# Substitutions in a minibinder against a Parcubacteria NTP pyrophosphohydrolase

Target, NTP pyrophosphohydrolase from the Parcubacteria group: MSDIKPWKTLSSEVVWEGGNLKIRKDTCLLPDGIIIPDFYVREDKDVAIIFCVTKNREVVLVRQFRQGAGGEGEITLELPAGLKDSHDHSIEDTARRELLEETGYSCEVMEQCAKWLSSVTGTAHVFVFAAEGADKIASPKHTPGEFTEVEIVPLNKLQEIASSGAIKPAIHIAAVYYMLQRLGR

Starting minibinder: SSEIFKEMYLEFLEKSVKELKDKGFSDKQIKEYKELLKQVYEYFVEYFSEDEADNFARVQKNLLEYFIKNN

The two are predicted to dock like this:
Amino acid sequence: MSDIKPWKTLSSEVVWEGGNLKIRKDTCLLPDGIIIPDFYVREDKDVAIIFCVTKNREVVLVRQFRQGAGGEGEITLELPAGLKDSHDHSIEDTARRELLEETGYSCEVMEQCAKWLSSVTGTAHVFVFAAEGADKIASPKHTPGEFTEVEIVPLNKLQEIASSGAIKPAIHIAAVYYMLQRLGR
Amino acid sequence: SSEIFKEMYLEFLEKSVKELKDKGFSDKQIKEYKELLKQVYEYFVEYFSEDEADNFARVQKNLLEYFIKNN
Repeated sequence: MSDIKPWKTLSSEVVWEGGNLKIRKDTCLLPDGIIIPDFYVREDKDVAIIFCVTKNREVVLVRQFRQGAGGEGEITLELPAGLKDSHDHSIEDTARRELLEETGYSCEVMEQCAKWLSSVTGTAHVFVFAAEGADKIASPKHTPGEFTEVEIVPLNKLQEIASSGAIKPAIHIAAVYYMLQRLGR
Repeated sequence: SSEIFKEMYLEFLEKSVKELKDKGFSDKQIKEYKELLKQVYEYFVEYFSEDEADNFARVQKNLLEYFIKNN
């Protein structure tokens, strides 16, 4: 039996909201009686990440500029991914929509393979989906501030690409290795 | 069951409400305090064993002091 106990939230208040960023301030009672009056929590939307394999045994990746990455912004290589929005009926709908919008690919079968915490200070879960045998059915949709470039790589090269450091976000690196192991590679 | 936590909670509730009244807190403030103390009692019932009685006493005192300081 673990001696670790949850904290007791005495009150919560949203203290900032703008764009995709929402921050609440919790007043927390710790198990030893200490009261923290200002524990900040990021209220994030859930994320879908899509491990998309084409009929040609290729993995679909995207490049984009991330304004906050590395402090001053970086061009990153990532799996297709996006936030659940109010029009999605499920996180699977998010996965299908984001894959199609960012890359033009679609897949009839979308399997949820994992549900992870996005961070320990935010509320979001990251859901990893597998889309095997995907076809390109459209051009990527470019919206203002969300330009992506599609990069198709052979599946048998993906581990080398990931271990080289070319894939930057830690959660996307984790998803690549997780999915490669799941596929027996 | 957590009979000792219940006895401690009811005793502290009576004493602390009397203290808040003596200090001039409003009926609304006292109602808010009572709800917080009840939530802390329920938290201890759910997650703590009776060998944490000394801790519960300390936590109830800390909650009252916090409430007085911030209201």

Every structure and outcome here is a computed prediction, and no affinity has been measured.

## Helices 2 and 3 and the loop between them

Which way does affinity for the target move when the starting design, our first template, takes Q39M, Q60M and Y66L?

Prediction: Downward. In the template, Gln39 grazes the target's Lys8, Thr9 and Leu10, Gln60 makes no lasting contact, and Tyr66 rests against the target's Thr27 and Ile35. Leucine gives up that ring and its hydroxyl, but the mutant cannot be placed reliably, so no single cause can be identified. The template stays.

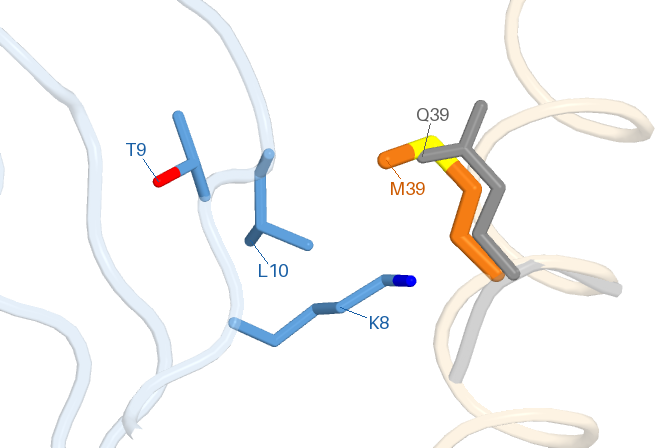
Q39M near the target's Lys8, Thr9 and Leu10, with the old side chain gray, the new one orange and target residues blue. In every panel, a dashed line is a polar contact in that particular model; the discussion ignores those that don't recur across predictions.

Give a verdict on Q39F, V40A and Y47E: tighter, looser or the same binding?

Prediction: Looser. The binder's Val40 lies against the target's Leu29, and its Tyr47 against Pro6. Alanine shortens one nonpolar contact and glutamate puts a charge at the other, while phenylalanine adds bulk at 39. Any of these could matter, since the mutant's position is uncertain. We keep the template.

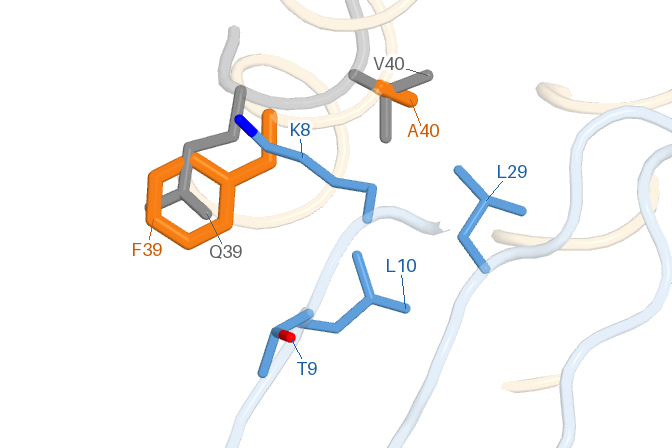
Q39F and V40A with the target's Lys8, Thr9, Leu10 and Leu29.

Do K6E, F48S and Q60E reduce binding?

Prediction: Yes, they reduce it. The binder's Lys6 and Gln60 have no stable contacts, but its loop residue Phe48 covers the target's Lys5 and Pro31. Serine offers little comparable surface, and the glutamates make the binder more negative. With no trustworthy model of the complex, these effects cannot be separated, and none of the substitutions is kept.

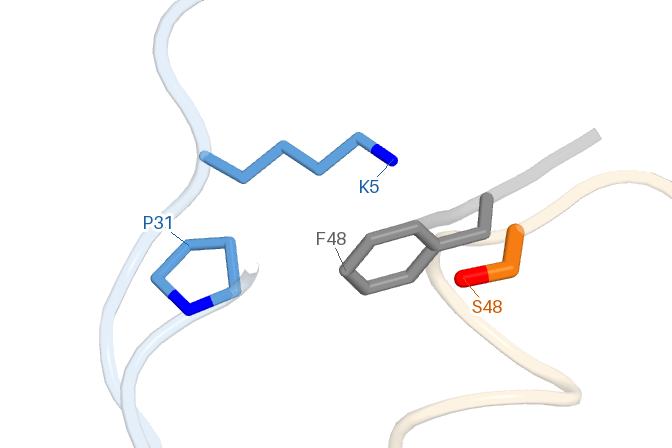
F48S beside the target's Lys5 and Pro31.

Do V40F, Y43Q and Y47M weaken binding?

Prediction: Yes, greatly. The template's Tyr43 hydrogen-bonds to the backbone of the target's Pro6 and lies against Trp7, Lys8 and Leu29. Glutamine lacks its broad ring, methionine removes another ring beside Pro6, and phenylalanine at 40 may crowd Leu29. These are only possibilities, as the mutant has no dependable placement. The template stands.

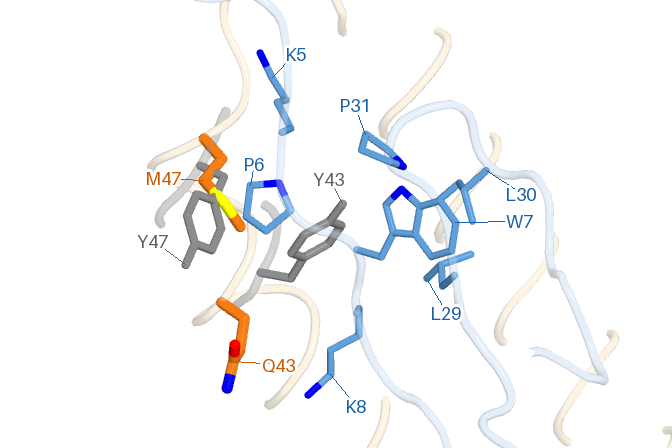
Y43Q and Y47M with the target's Lys5 to Lys8 and Leu29 to Pro31.

## Helix 3 and the target's Leu29 to Ile35

Where does affinity go with V59Y and Y66L?

Prediction: Sharply downward. The binder's Val59 sits against the target's Leu29 and Gly33. A glycine lets a partner come right up to the backbone, so there may be no room here for tyrosine. The template's Tyr66 also loses its ring, however, and the complex is too uncertain to confirm a clash. Both substitutions are dropped.

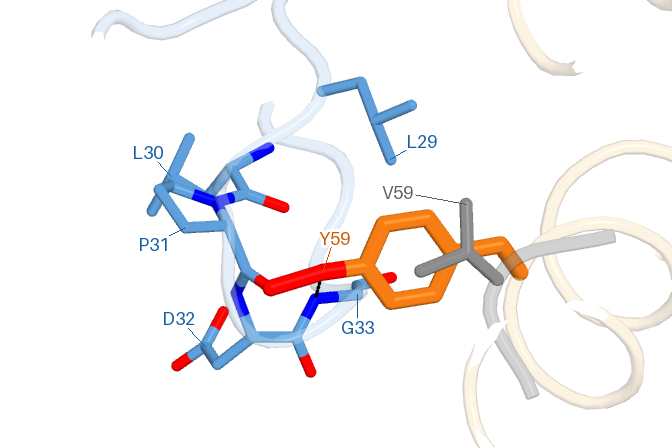
V59Y facing the target's Leu29 to Gly33.

What is the verdict on V59G and Q60M: tighter, looser or the same?

Prediction: Much tighter. Gly59 only brushes the target's Leu29 and Gly33, and Met60, like the glutamine before it, makes no lasting contact. The gains lie nearby: the binder's Asn62 and Leu63 now meet the target's Ile35, and its Asn55 settles against Asp32, though it loses a hydrogen bond to the Pro31 backbone.

Removing the valine side chain plausibly lets helix 3 sit closer, repaying glycine's usual cost to helix stability. A contribution from Met60 cannot be excluded. This mutant becomes the template.

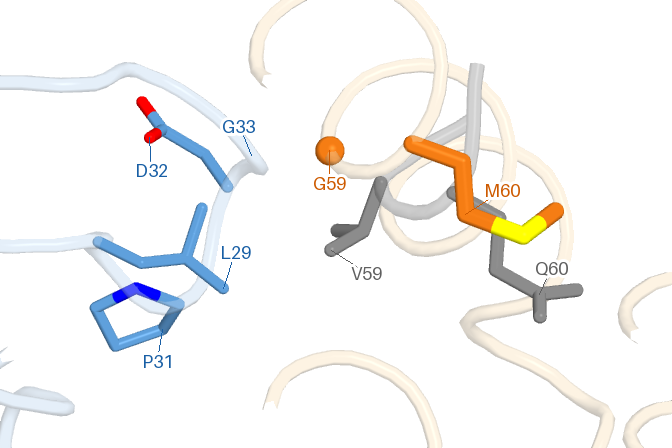
V59G and Q60M with the target's Leu29, Pro31, Asp32 and Gly33.

## Contacts along the target's strands and loops

Do Y47L and L63M reduce binding?

Prediction: No, binding roughly holds. Leu47 keeps the target's Pro6 but loses Lys5, which the tyrosine also touched. Flexible Met63 retains the target's Ile35 and reaches Leu10 as well. The binder's Gln39 also gains Leu10, and its Tyr43 gains Leu30 and Pro31. Gains and losses may cancel, and the template is unchanged.

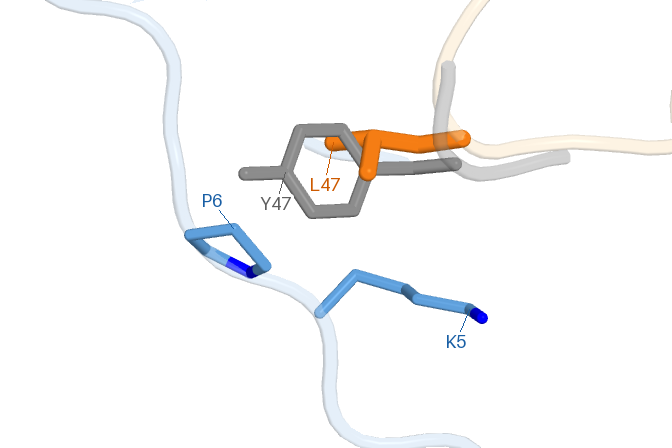
Y47L beside the target's Lys5 and Pro6.

Do V40I and N55D weaken binding?

Prediction: Yes, they do. Ile40 still meets the target's Leu29, and Asp55 still meets its Asp32, so the contacts alone do not explain the decline. Chemistry suggests a reason: a neutral amide has become a negative charge next to another negative charge. The larger isoleucine could also fit less well. Neither is carried forward.

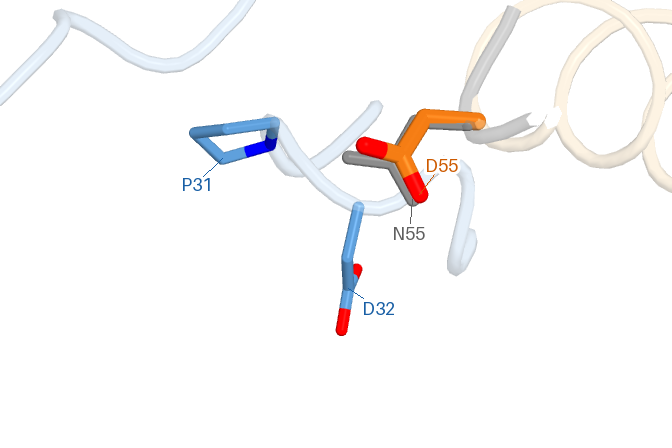
N55D near the target's Pro31 and Asp32.

Which direction does affinity take with Y43F and Y47L?

Prediction: Downward. Phe43 preserves the ring contacts with the target's Pro6, Trp7, Lys8 and Leu29 but, lacking a hydroxyl, loses the hydrogen bond to the Pro6 backbone. Leu47 again loses the target's Lys5, while the binder's Arg58 picks up Gly33. Since Y47L was tolerated alongside L63M, the missing hydroxyl is the likelier cause, although Met63 may have masked a cost earlier. We keep the template.

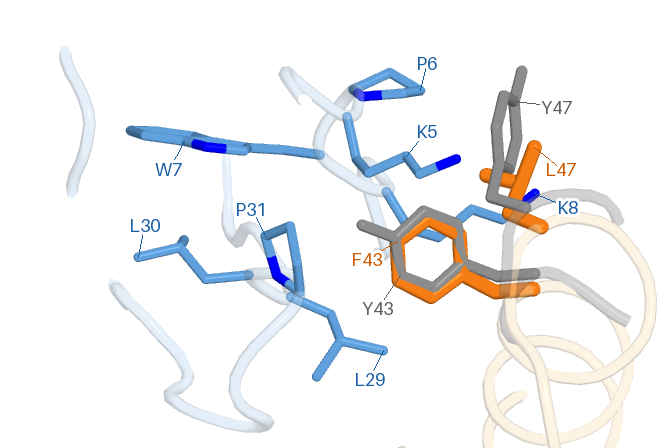
Y43F and Y47L with the target's Lys5 to Lys8 and Leu29 to Pro31.

Tighter, looser or the same with Y47W and F48N?

Prediction: About the same. Trp47 keeps the target's Lys5 and Pro6 and adds a backbone hydrogen bond to Lys5, whereas Asn48 only skims Lys5 and Pro31, which phenylalanine covered. The binder's Phe44 now reaches Leu29 and Pro31, and its Tyr43 trades Trp7 for Pro31. Neighboring rings seem to make up for the missing one. The template stays.

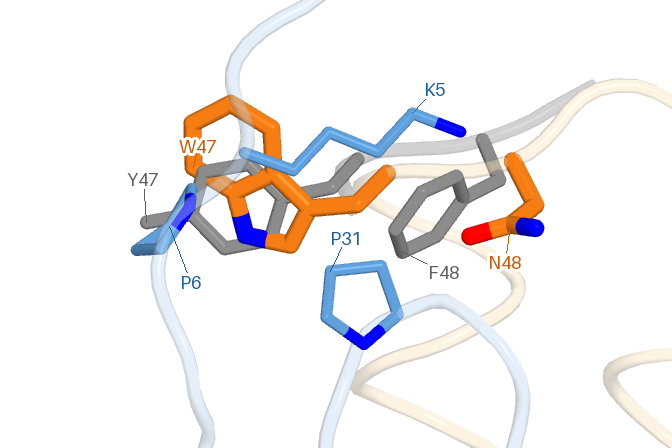
Y47W and F48N with the target's Lys5, Pro6 and Pro31.

Do L36N and L63H reduce binding?

Prediction: Yes, they reduce it. The template's Leu36 touches the target's Leu10, and its Leu63 touches Ile35. Asn36 loses its contact, His63 only grazes Leu10 and Ile35, and the binder's Gln39 slips off Lys8. Polar side chains probably make poor partners for these oily strand residues, though we cannot divide the loss between them. Both are discarded.

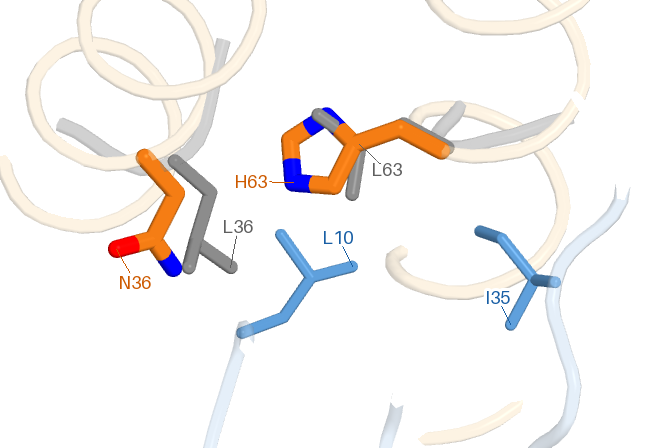
L63H and L36N near the target's Leu10 and Ile35.

Do Q39K, N55D and Y66I weaken binding?

Prediction: Yes, they do. Lys39 keeps the target's Lys8 and adds Leu10, including a hydrogen bond to its backbone. The binder's Tyr43 gains Pro31, and its Phe44 gains Leu29. Ile66 keeps the target's Ile35 but loses the tyrosine's contact and hydrogen bond with Thr27.

Asp55 again lies against the target's Asp32, and Lys39 brings a positive charge near Lys8. Repulsion between like charges may outweigh the added contacts. The template stands.

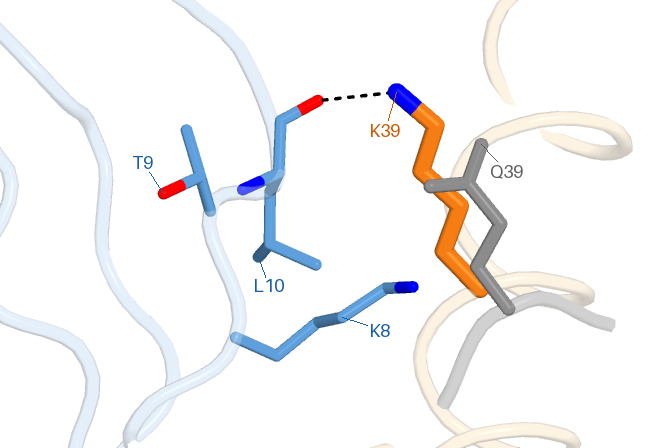
Q39K beside the target's Lys8, Thr9 and Leu10.

How does affinity move with L36A, F48Y and L63G?

Prediction: Steeply downward. The binder's leucines that met the target's Leu10 and Ile35 are both cut back, and Tyr48 adds a hydroxyl to the ring that faced Lys5 and Pro31. Lost nonpolar surface would fit the earlier L36N and L63H result, but this mutant yields no reliable complex to check. Nothing is retained.

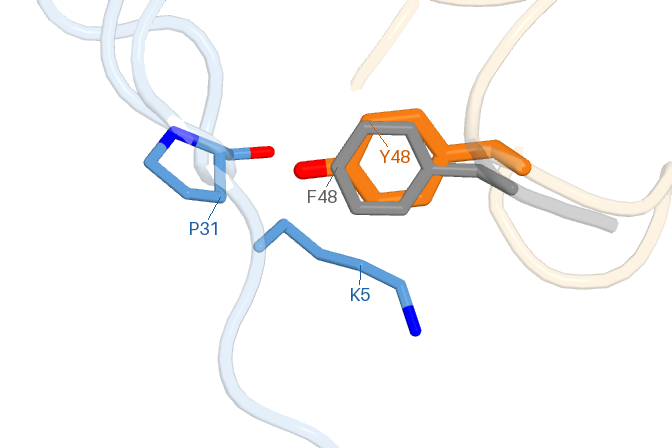
F48Y near the target's Lys5 and Pro31.

What about Q39G and F48D: tighter, looser or the same?

Prediction: Much looser. Gly39 keeps only a glancing contact with the target's Lys8, and Asp48 no longer holds Lys5 or Pro31, despite the lysine's opposite charge. The binder's Tyr43 also loses Trp7, and its Tyr66 loses Ile35. Glycine may loosen helix 2, and unlike the Asn48 mutant, this one has no Trp47 to compensate. We keep the template.

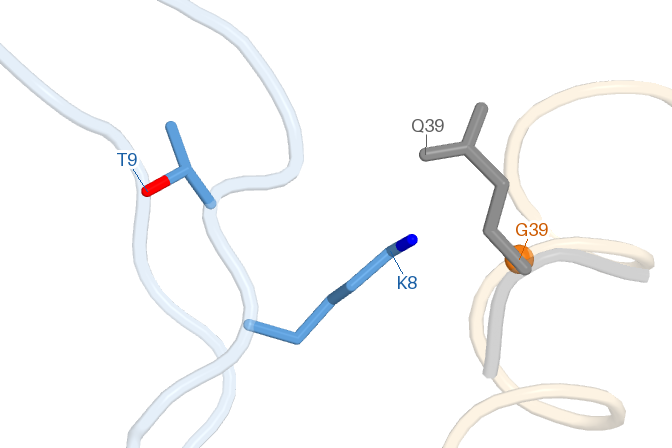
Q39G beside the target's Lys8 and Thr9.

Do Q39M, D51E and Y66L reduce binding?

Prediction: No, they increase it. Met39 spans the target's Lys8 and Leu10, offering an uncharged, nonpolar chain to both. Leu66 gives up the target's Thr27, hydrogen bond included, and Ile35, and rests on Pro37 instead. Position 51 makes no lasting contact before or after. The binder's Tyr43, Phe44 and Arg58 gain Pro31, Leu29 and Gly33, respectively.

This mutant differs from the very first only by Gly59 and Glu51, so the value of Q39M and Y66L appears to depend on their surroundings. All three substitutions enter the template.

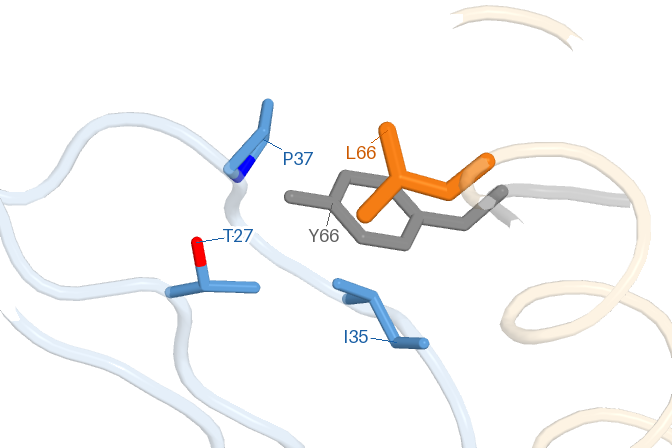
Y66L with the target's Thr27, Ile35 and Pro37.

Do R58Y and G59K weaken binding?

Prediction: Yes, greatly. The template's Arg58 hydrogen-bonds to the backbone of the target's Asp32 and touches Gly33, while Gly59 lies lightly by Leu29, Gly33 and Ile35. Tyrosine is unlikely to reproduce the arginine's bond, and lysine returns bulk to position 59. Crowding would agree with the V59Y mutant, but the placement is again uncertain. The template stays.

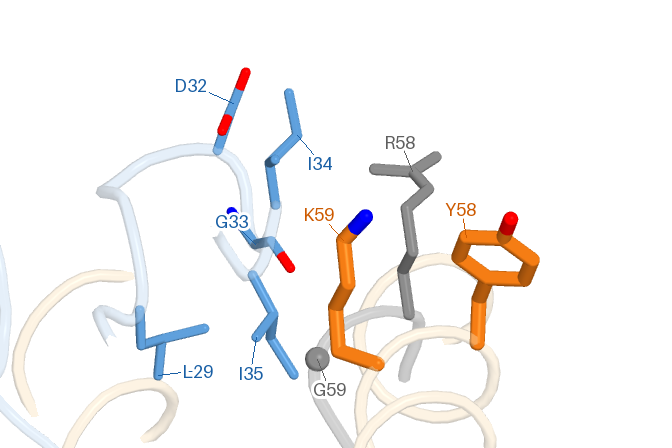
G59K and R58Y with the target's Leu29 and Asp32 to Ile35.

## The interface as a whole

The best design carries Q39M, D51E, V59G, Q60M and Y66L. It is predicted to bind far better than the starting design, with a confidently modelled interface.

Its sequence: SSEIFKEMYLEFLEKSVKELKDKGFSDKQIKEYKELLKMVYEYFVEYFSEEEADNFARGMKNLLELFIKNN

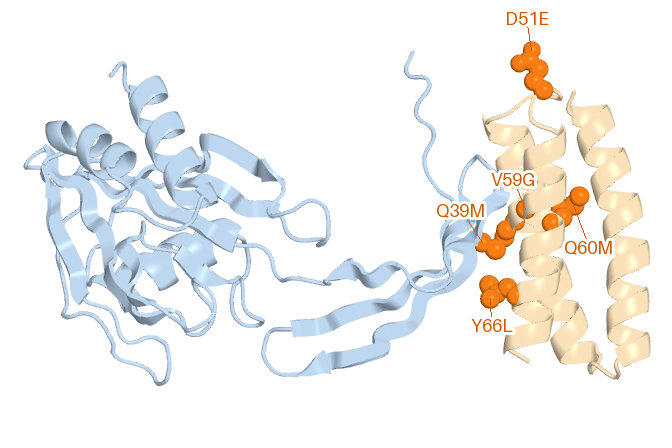
The final complex, with the target pale blue, the binder pale orange and side chains that differ from the start as orange spheres.

What does this target want from a binder? Since every mutant combines substitutions, the preferences at each position are inferences.

On helix 2, the predictions favor nonpolar side chains: Leu36 and Met39 against the target's Leu10, and Val40 and Phe44 against Leu29. They favor tyrosine at 43, with its ring on Lys8, Leu29 and Pro31 and its hydroxyl available to the Pro6 backbone. The target's Lys5, Pro6 and Pro31 suit aromatic cover from positions 47 and 48, although leucine at 47, or asparagine at 48 beside Trp47, can be tolerated.

On helix 3, they favor glycine at 59, with Arg58 and Asn62 hydrogen-bonding to the backbone of the target's Asp32 and Gly33, and neutral Asn55 beside Asp32. Leucine or methionine at 63 suits the target's Ile35, and leucine at 66 can reach Pro37.

They weigh against bulk at 59, aspartate at 55 or 48, removing the Tyr43 hydroxyl, and making positions 36 and 63 small or polar.